# Substitutions in a minibinder directed at a DUF1801 protein

The target is a DUF1801 domain-containing protein from Piscirickettsiaceae, possibly represented here by a single domain.

Target sequence: MKTTFVTDLLQNWQTTKPNLYSIADRLYQCIKQQAPELIEKVKYGGILFYRTEAESSVICGVFVYQQHVSLEFSQGAQFEDVYQQLEGSGRFRRHLKFRNRNELDTKNLNYYLALAIHS

Starting binder sequence: QRFSISREEAEFLLDLAADELKDVKSEEGRRALGEELVAIMRQSGSISEEDAERLIEAALARR

The two are predicted to dock like this:
């Protein structure tokens, strides 16, 4: 059974926040390309990606806020943050914030995404 | 009052909300952002408005 909630959420972002949508859609496509086996679910207004059906297996998520898009890493506190770009003060979680398309490159998306996928 | 979501999910959402609120210092600005965060959390129907509001109030208190 395929959930339509991801499609609905992407369409909503495209309509309501098109500039931020372009960032979120790129993040979504990058995750799908690098780890097509991940299970995706819509929760809490964002897209979460899981290794298995278990809730504890979440590895990252994409959220669109008022002025930025966040890529959340459930175990980001354990990453080797060589570029020192991770934000957040939680015990386990870290994130990257993107305000425009250029930041996908300058915030080293592929480096951090590879850490999340292969951790 | 307990949330209808798990403890782990509630902690996740509190961390998200607190981080979004951390740099907003005025009370009016924090409340306005809190209302938007409630709206965002409810978009997919995965949490009730009441639970989202309680989470946001908890995050606002963390200043």
């Amino acid at each position: 059974m395929k959930t339509t909630f991801v499609t609905d959420l992407l369409q909503n972002w495209q309509t309501t926040k098109p500039n931020l949508y372009s960032i979120a859609d790129r993040l979504y496509q990058c995750i799908k390309q690098q780890a097509p086996e991940l299970i995706e679910k819509v929760k809490y207004g964002g897209i979460l990606f899981y290794r298995t059906e278990a809730e504890s297996s979440v590895i990252c998520g994409v959220f669109v806020y008022q002025q930025h898009v966040s890529l959340e890493f459930s175990q980001g506190a354990q990453f080797e943050d060589v570029y020192q770009q991770l934000e957040g003060s939680g015990r386990f979680r870290r994130h990257l914030k993107f305000r425009n398309r250029n930041e996908l490159d300058t915030k080293n998306l592929n480096y951090y995404l590879a850490l999340a996928i292969h951790s | 009052q307990r949330f209808s979501i798990s403890r782990e999910e509630a902690e996740f959402l509190l961390d998200l909300a607190a981080d979004e609120l951390k740099d907003v210092k005025s009370e009016e600005g924090r409340r306005a952002l809190g209302e938007e965060l409630v709206a965002i959390m409810r978009q997919s129907g995965s949490i009730s408005e009441e639970d989202a509001e309680r989470l946001i109030e908890a995050a606002l208190a963390r200043r």

All structures and binding effects described here are model predictions, and experiments might show otherwise.

## 1. Asp15 to Gln and Glu20 to Lys

The starting binder is the first template, the design against which a candidate is compared. In its first helix, Asp15 becomes Gln and Glu20 becomes Lys. Asp15 forms a salt bridge with target Arg93, while Glu20 meets the target by packing on Tyr65, hydrogen bonding to His68 and pairing with Lys97.

According to the model, the pair likely diminishes binding, and no reliable pose emerges. Removing both acids from a basic patch is a plausible cause. The template is unchanged.

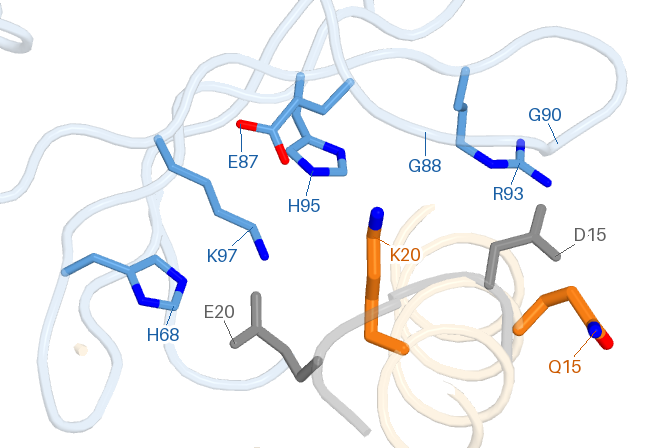
Asp15 to Gln and Glu20 to Lys, overlaid on the template pose, with old side chains gray, new ones orange and target residues, including His68, Arg93 and Lys97, blue. The close-ups each come from a single predicted structure, whose polar contacts are dashed; the text follows the consensus of the predictions, so the two can differ.

## 2. Glu20 to His and Ile40 to Lys

Binder Glu20, beside target Tyr65, His68 and Lys97, now becomes His. Ile40 of the binder's second helix, which also rests on target Tyr65, becomes Lys.

Against the template, this candidate wins on predicted affinity. His20 packs on target Tyr65, Glu72 and His95 and hydrogen bonds to Glu72. Lys40 retains the Tyr65 contact and adds a hydrogen bond to the backbone of target Val64. Both seem to combine packing with polar bonding, though their contributions cannot be separated. Both enter the template.

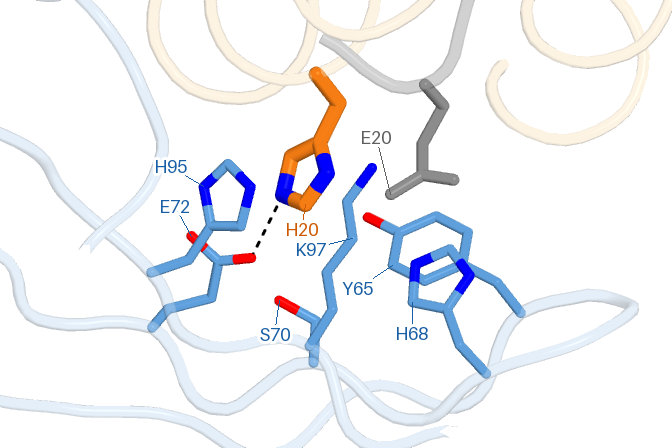
Glu20 to His, with target Tyr65, Glu72 and His95.

## 3. Glu9 to Lys and His20 to Gln

In the first helix, Glu9, which hydrogen bonds to target Tyr44, becomes Lys. His20, which lies against target Tyr65, Glu72 and His95, becomes Gln.

With these substitutions, the candidate is expected to bind far more weakly than the template, and its placement is uncertain. Lys9 might repel nearby target Lys43, and Gln20 lacks a ring for packing; either could contribute. Neither is kept.

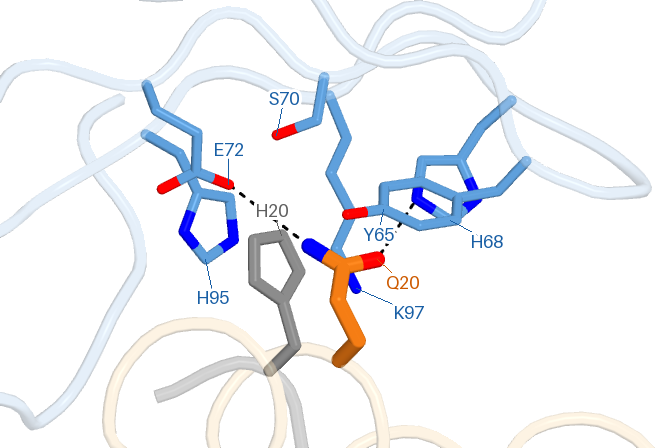
His20 to Gln, with target Tyr65, Glu72 and His95.

## 4. Leu33 to Val and Lys40 to Arg

In the second helix, Leu33 becomes Val and Lys40 becomes Arg. Both original residues touch target Tyr65, and Lys40 also bonds to the backbone of target Val64.

Per the model, the pair probably impairs recognition severely, leaving no dependable pose. Valine may be too short, or arginine's broad tip may fit poorly against the backbone. The template stands.

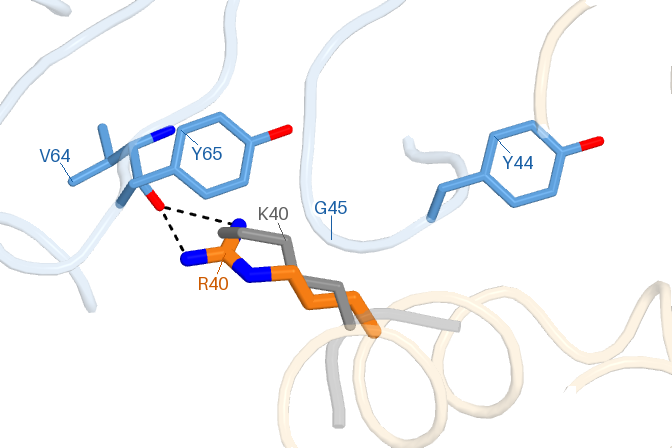
Lys40 to Arg, with target Val64 and Tyr65.

## 5. Leu33 to Asn

Binder Leu33, in contact with target Tyr65, is replaced by Asn.

With this substitution in place, the binder is predicted to hold the target more loosely. Asn33 finds no stable partner, the pose shifts, and binder Phe12 leaves target Tyr44. A small amide is presumably a poor substitute for leucine against an aromatic ring. Leu33 stays.

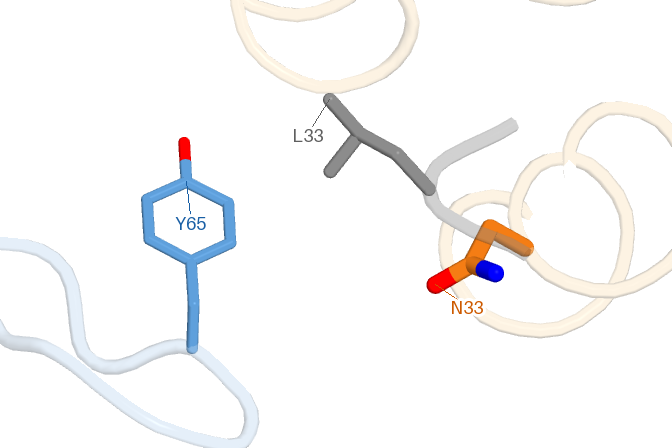
Leu33 to Asn, with target Tyr65.

## 6. Asp19 to Asn and His20 to Phe

In the first helix, Asp19 becomes Asn and His20 becomes Phe. Asp19 touches target Gly88 and Arg93 and hydrogen bonds to His95 and the Ser89 backbone, although it lies near the like-charged Glu72. His20 hydrogen bonds to that same target glutamate.

The computed verdict is a large loss, with no trustworthy pose. The pair removes both a charge and a polar ring, and either might matter. The candidate is discarded.

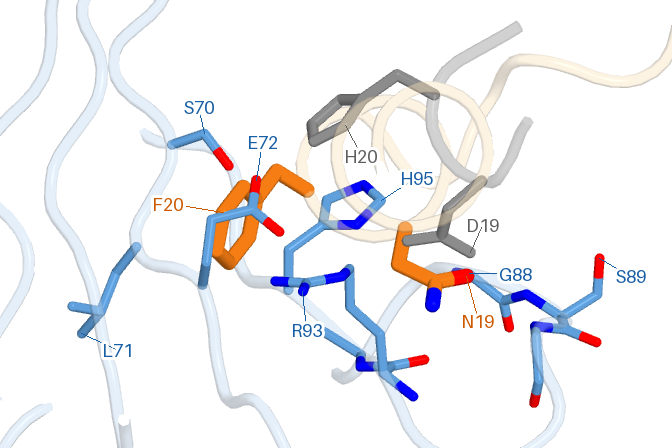
Asp19 to Asn and His20 to Phe, overlaid on the template pose, with target Glu72, Ser89, Arg93 and His95.

## 7. Leu16 to Asn

Leu16, in the binder's first helix, packs against target Phe63, Glu72 and Arg93. Here it becomes Asn.

The model indicates that this likely weakens binding. Asn16 only grazes target Tyr65 and Glu72, suggesting that a short polar side chain cannot fill the space beside Phe63. The template keeps Leu16.

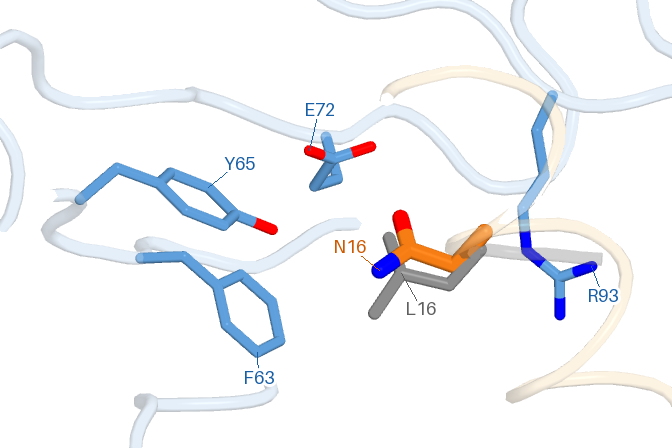
Leu16 to Asn, with target Phe63, Tyr65, Glu72 and Arg93.

## 8. His20 to Gln and Glu36 to Arg

Binder His20, set among target Tyr65, Glu72 and His95, becomes Gln, while Glu36 in the second helix becomes Arg. Glu36 packs on target Tyr65 and Gln66 and hydrogen bonds to the latter's backbone.

This candidate loses heavily to the template on predicted affinity and cannot be placed reliably. Gln20 is shared with candidate 3, which casts suspicion on it, but each time it accompanies a charge reversal that might be responsible. Both substitutions are dropped.

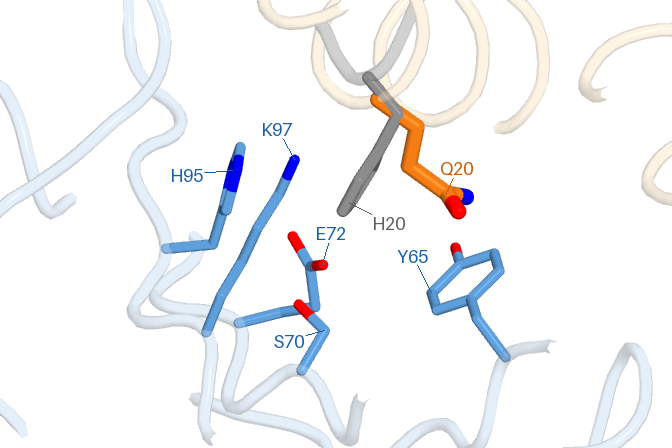
His20 to Gln, overlaid on the template pose, with target Tyr65, Glu72 and His95.

## 9. Ser44 to Glu

Ser44, in the loop after the binder's second helix, rests against target Lys43. It is changed to Glu.

Carrying Glu44, the binder is expected to bind about as well as the template. The glutamate merely brushes target Gly45 and forms no salt bridge with Lys43, so its charge seems to go unused. Ser44 is retained.

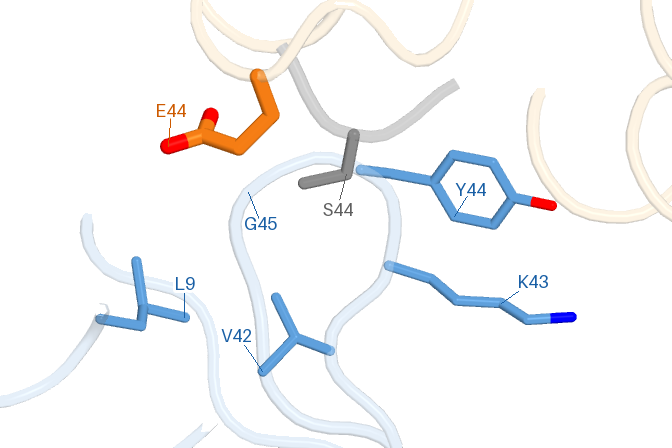
Ser44 to Glu, with target Lys43, Tyr44 and Gly45.

## 10. His20 to Phe

Binder His20 alone becomes Phe. The histidine packs on target Tyr65 and His95 and hydrogen bonds to Glu72.

Per the model, recognition is probably greatly impaired, and no convincing pose is found. A ring alone is evidently insufficient: phenylalanine is bulkier and cannot hydrogen bond in this polar site. This substitution could account for candidate 6 by itself. His20 remains.

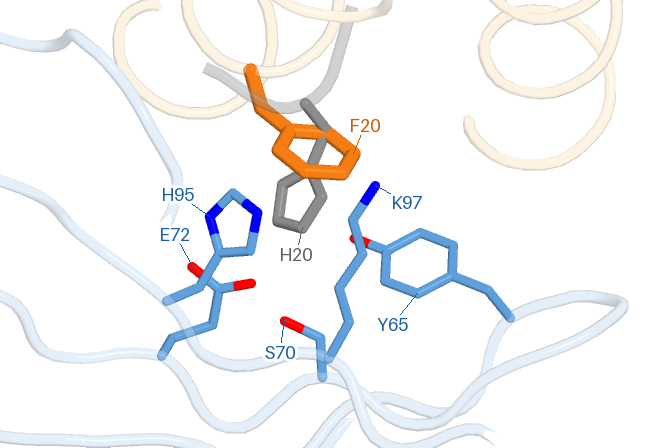
His20 to Phe, overlaid on the template pose, with target Tyr65, Glu72 and His95.

## 11. Asp19 to Leu

Binder Asp19, which touches target Gly88 and Arg93 and bonds to Ser89 and His95, becomes Leu.

Once leucine is introduced, the binder is predicted to bind much more loosely, without a well-defined pose. Losing the hydrogen bonds and the negative charge near target Arg93 probably outweighs any relief of repulsion from Glu72. Asp19 is kept.

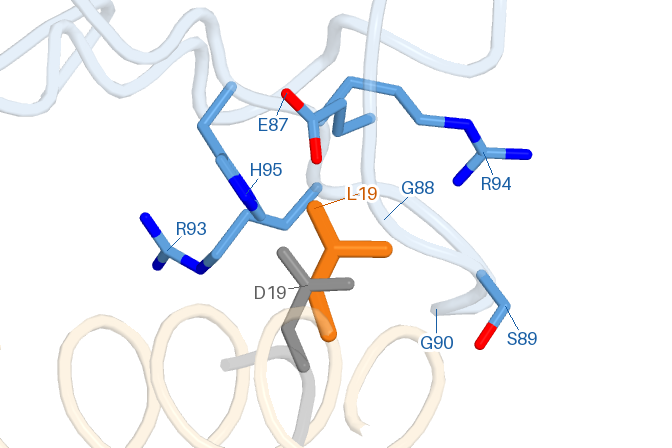
Asp19 to Leu, overlaid on the template pose, with target Gly88, Ser89, Arg93 and His95.

## 12. Phe12 to Thr and Leu16 to Val

In the first helix, Phe12 becomes Thr and Leu16 becomes Val. Phe12 lies on target Tyr44, Leu48 and Arg93, and Leu16 on target Phe63, Glu72 and Arg93.

The predicted result is a large loss, and the binding mode is unresolved. Both replacements are smaller and β-branched, so they may reduce packing and destabilize the helix; their separate effects are unknown. The template is unaltered.

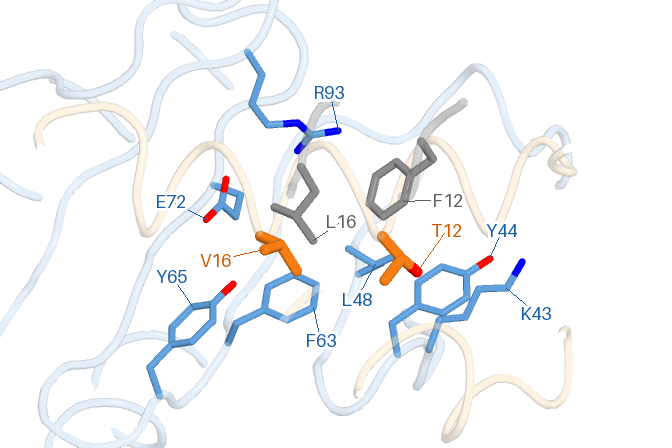
Phe12 to Thr and Leu16 to Val, overlaid on the template pose, with target Tyr44, Leu48, Phe63 and Arg93.

## 13. Glu36 to His

Binder Glu36, which packs on target Tyr65 and Gln66 and bonds to the Gln66 backbone, becomes His.

From the model, this likely diminishes binding sharply, and no credible pose remains. Histidine may fail to reproduce the glutamate's reach and acceptor geometry, as may arginine in candidate 8, although the contacts hardly explain so large an effect. Glu36 stays.

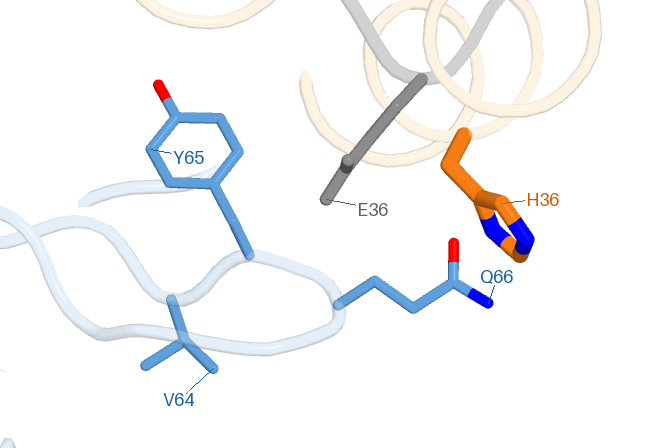
Glu36 to His, with target Val64, Tyr65 and Gln66.

## 14. Leu16 to Met

Binder Leu16, against target Phe63, Glu72 and Arg93, is replaced by Met.

This candidate beats the template on predicted affinity by a wide margin. Met16 touches the same residues, so the identity of its partners does not explain the gain. Its longer, flexible side chain may fit them better, consistent with the poorer result for short, polar Asn. Elsewhere, binder Ile5 reaches target Tyr44 and binder Glu9 regains a salt bridge with target Lys43. Met16 joins the template.

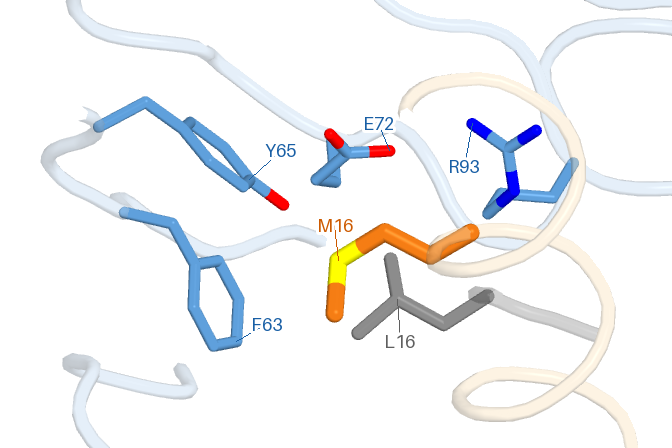
Leu16 to Met, with target Phe63, Glu72 and Arg93.

## 15. Asp15 to Leu and Met16 to Leu

Binder Asp15, held to target Arg93 by a salt bridge and a backbone hydrogen bond, becomes Leu. Met16, on target Phe63, Glu72 and Arg93, returns to Leu.

The candidate is expected to be a far weaker binder than the template and has no reliable pose. Reversing the previous substitution should be costly in itself. However, Leu16 supported a pose earlier, which suggests that losing Asp15 adds to the damage. Neither is adopted.

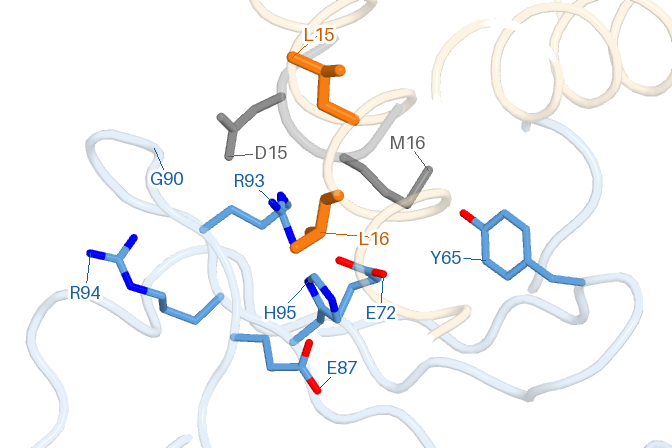
Asp15 to Leu and Met16 to Leu, overlaid on the template pose, with target Glu72 and Arg93.

## 16. Ile47 to Leu

Ile47, in the loop after the binder's second helix, packs on target Tyr44. It becomes Leu.

Per the model, this probably leaves recognition about the same. Leu47 touches Tyr44 only lightly, and exchanging these similar hydrophobic side chains appears to matter little here. The template retains Ile47.

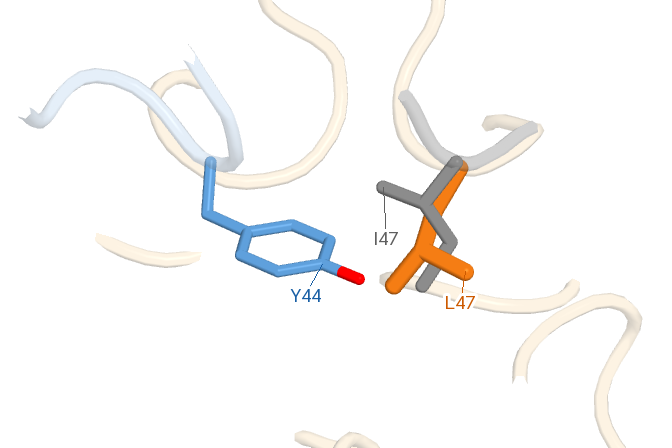
Ile47 to Leu, with target Tyr44.

## 17. Met41 to Phe

Met41, in the binder's second helix, also contacts target Tyr44. It is changed to Phe.

With Phe41, the binder is predicted to grip the target more tightly. The new ring packs on the same tyrosine and may offer it a broader, more rigid surface. Neighboring binder Lys40 gains packing and a backbone-to-backbone hydrogen bond with target Gly45. Phe41 is carried forward.

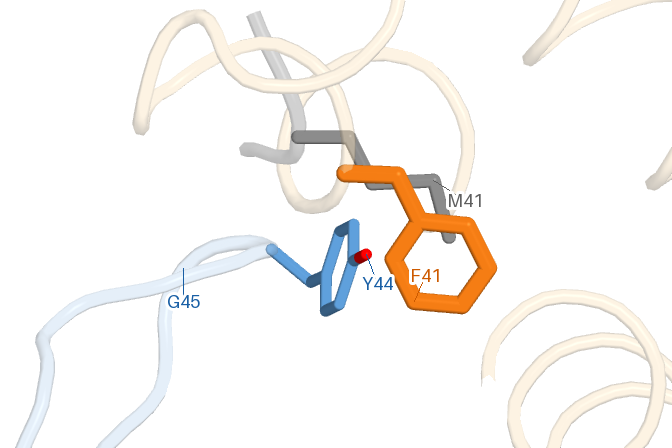
Met41 to Phe, with target Tyr44 and Gly45.

## 18. Glu9 to Met

Binder Glu9 becomes Met. On the target, the glutamate pairs with Lys43, hydrogen bonds to Tyr44 and Tyr50, and sits close to the like-charged Glu55.

The computed verdict is neutral. Met9 packs on target Tyr44, Leu48, Glu55 and Val58, and this packing, with the removal of repulsion, may offset the lost polar bonds. Glu9 remains in the template.

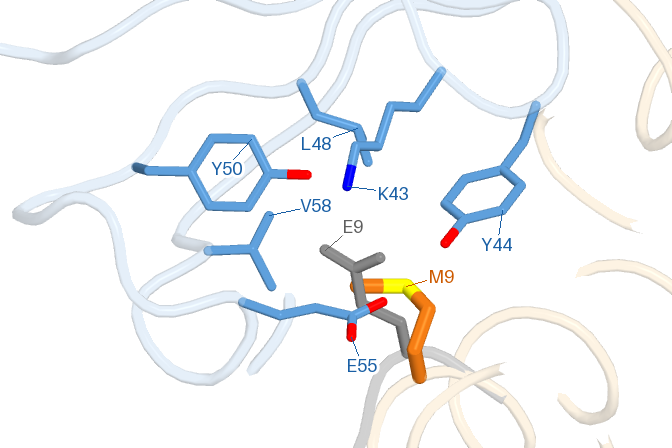
Glu9 to Met, with target Lys43, Tyr44, Leu48, Tyr50, Glu55 and Val58.

## 19. Ser6 to Pro and Ile47 to Leu

Ser6, just before the binder's first helix, becomes Pro, and Ile47 again becomes Leu. Ser6 only skims target Glu55, and Ile47 has no persistent target contact in this template.

The model suggests that the pair likely enhances binding. Pro6 lightly touches target Tyr44, Leu47 packs on it, and binder Glu9 escapes its repulsion with target Glu55. Proline may stiffen the approach to the helix. However, Leu47 was neutral only in a template lacking Phe41, so Pro6 cannot take sole credit. Both are kept.

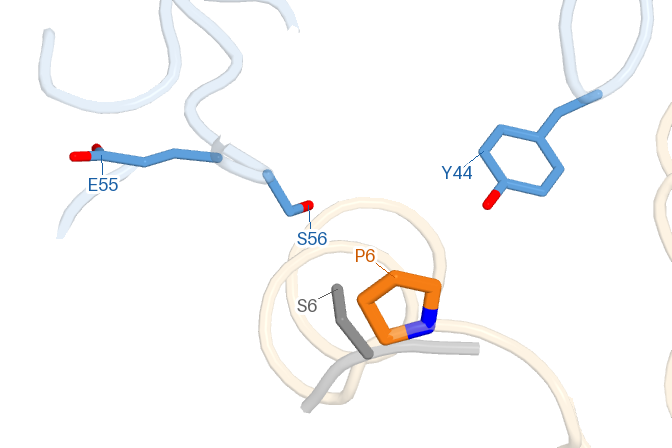
Ser6 to Pro, with target Tyr44, Glu55 and Ser56.

## The final design and what the target favors

Candidate 19 is the best design overall, with a confidently modelled interface and far stronger predicted binding than the starting binder. It carries Pro6, Met16, His20, Lys40, Phe41 and Leu47.

Final binder sequence: QRFSIPREEAEFLLDMAADHLKDVKSEEGRRALGEELVAKFRQSGSLSEEDAERLIEAALARR

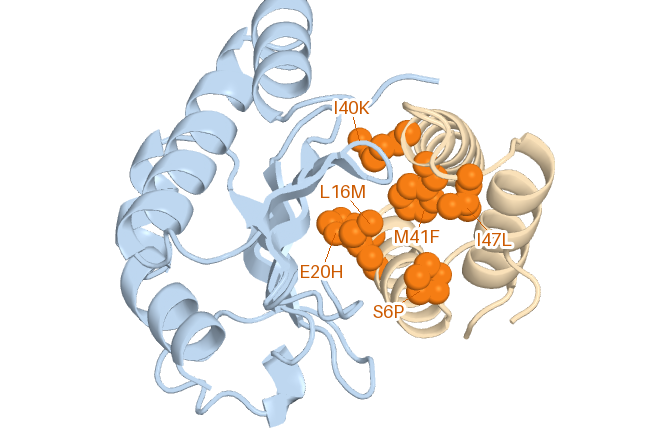
The final complex, with the target pale blue, the binder pale orange and side chains that differ from the start shown as orange spheres.

The predictions favor a first helix that combines nonpolar packing with well-placed polar groups. Binder Phe12 and Met16 cover target Phe63 and Arg93, and position 16 does best with a long, flexible hydrophobic side chain. Binder Asp15 and Asp19 both pair with target Arg93 in the final design, and the evidence for keeping aspartate is clearest at position 19. Position 20 suits histidine, which packs on target Tyr65 and His95 while hydrogen bonding to His68 and Glu72.

The target's two exposed tyrosines anchor the rest. Around target Tyr65, the models favor binder Leu33, Glu36 and Lys40, the last also bonding to the target backbone. Target Tyr44 favors hydrophobic neighbors, particularly an aromatic ring at binder position 41, with Leu47 alongside. Binder position 9 accepts either Glu or Met, and position 44 either Ser or Glu.

The substitutions to avoid, on these predictions, are short polar residues at binder positions 16 and 33, purely hydrophobic ones at 19 and 20, and histidine at 36. Shrinking Phe12, neutralizing Asp15 and reversing acidic charges also warrant caution, although each was examined only alongside another substitution.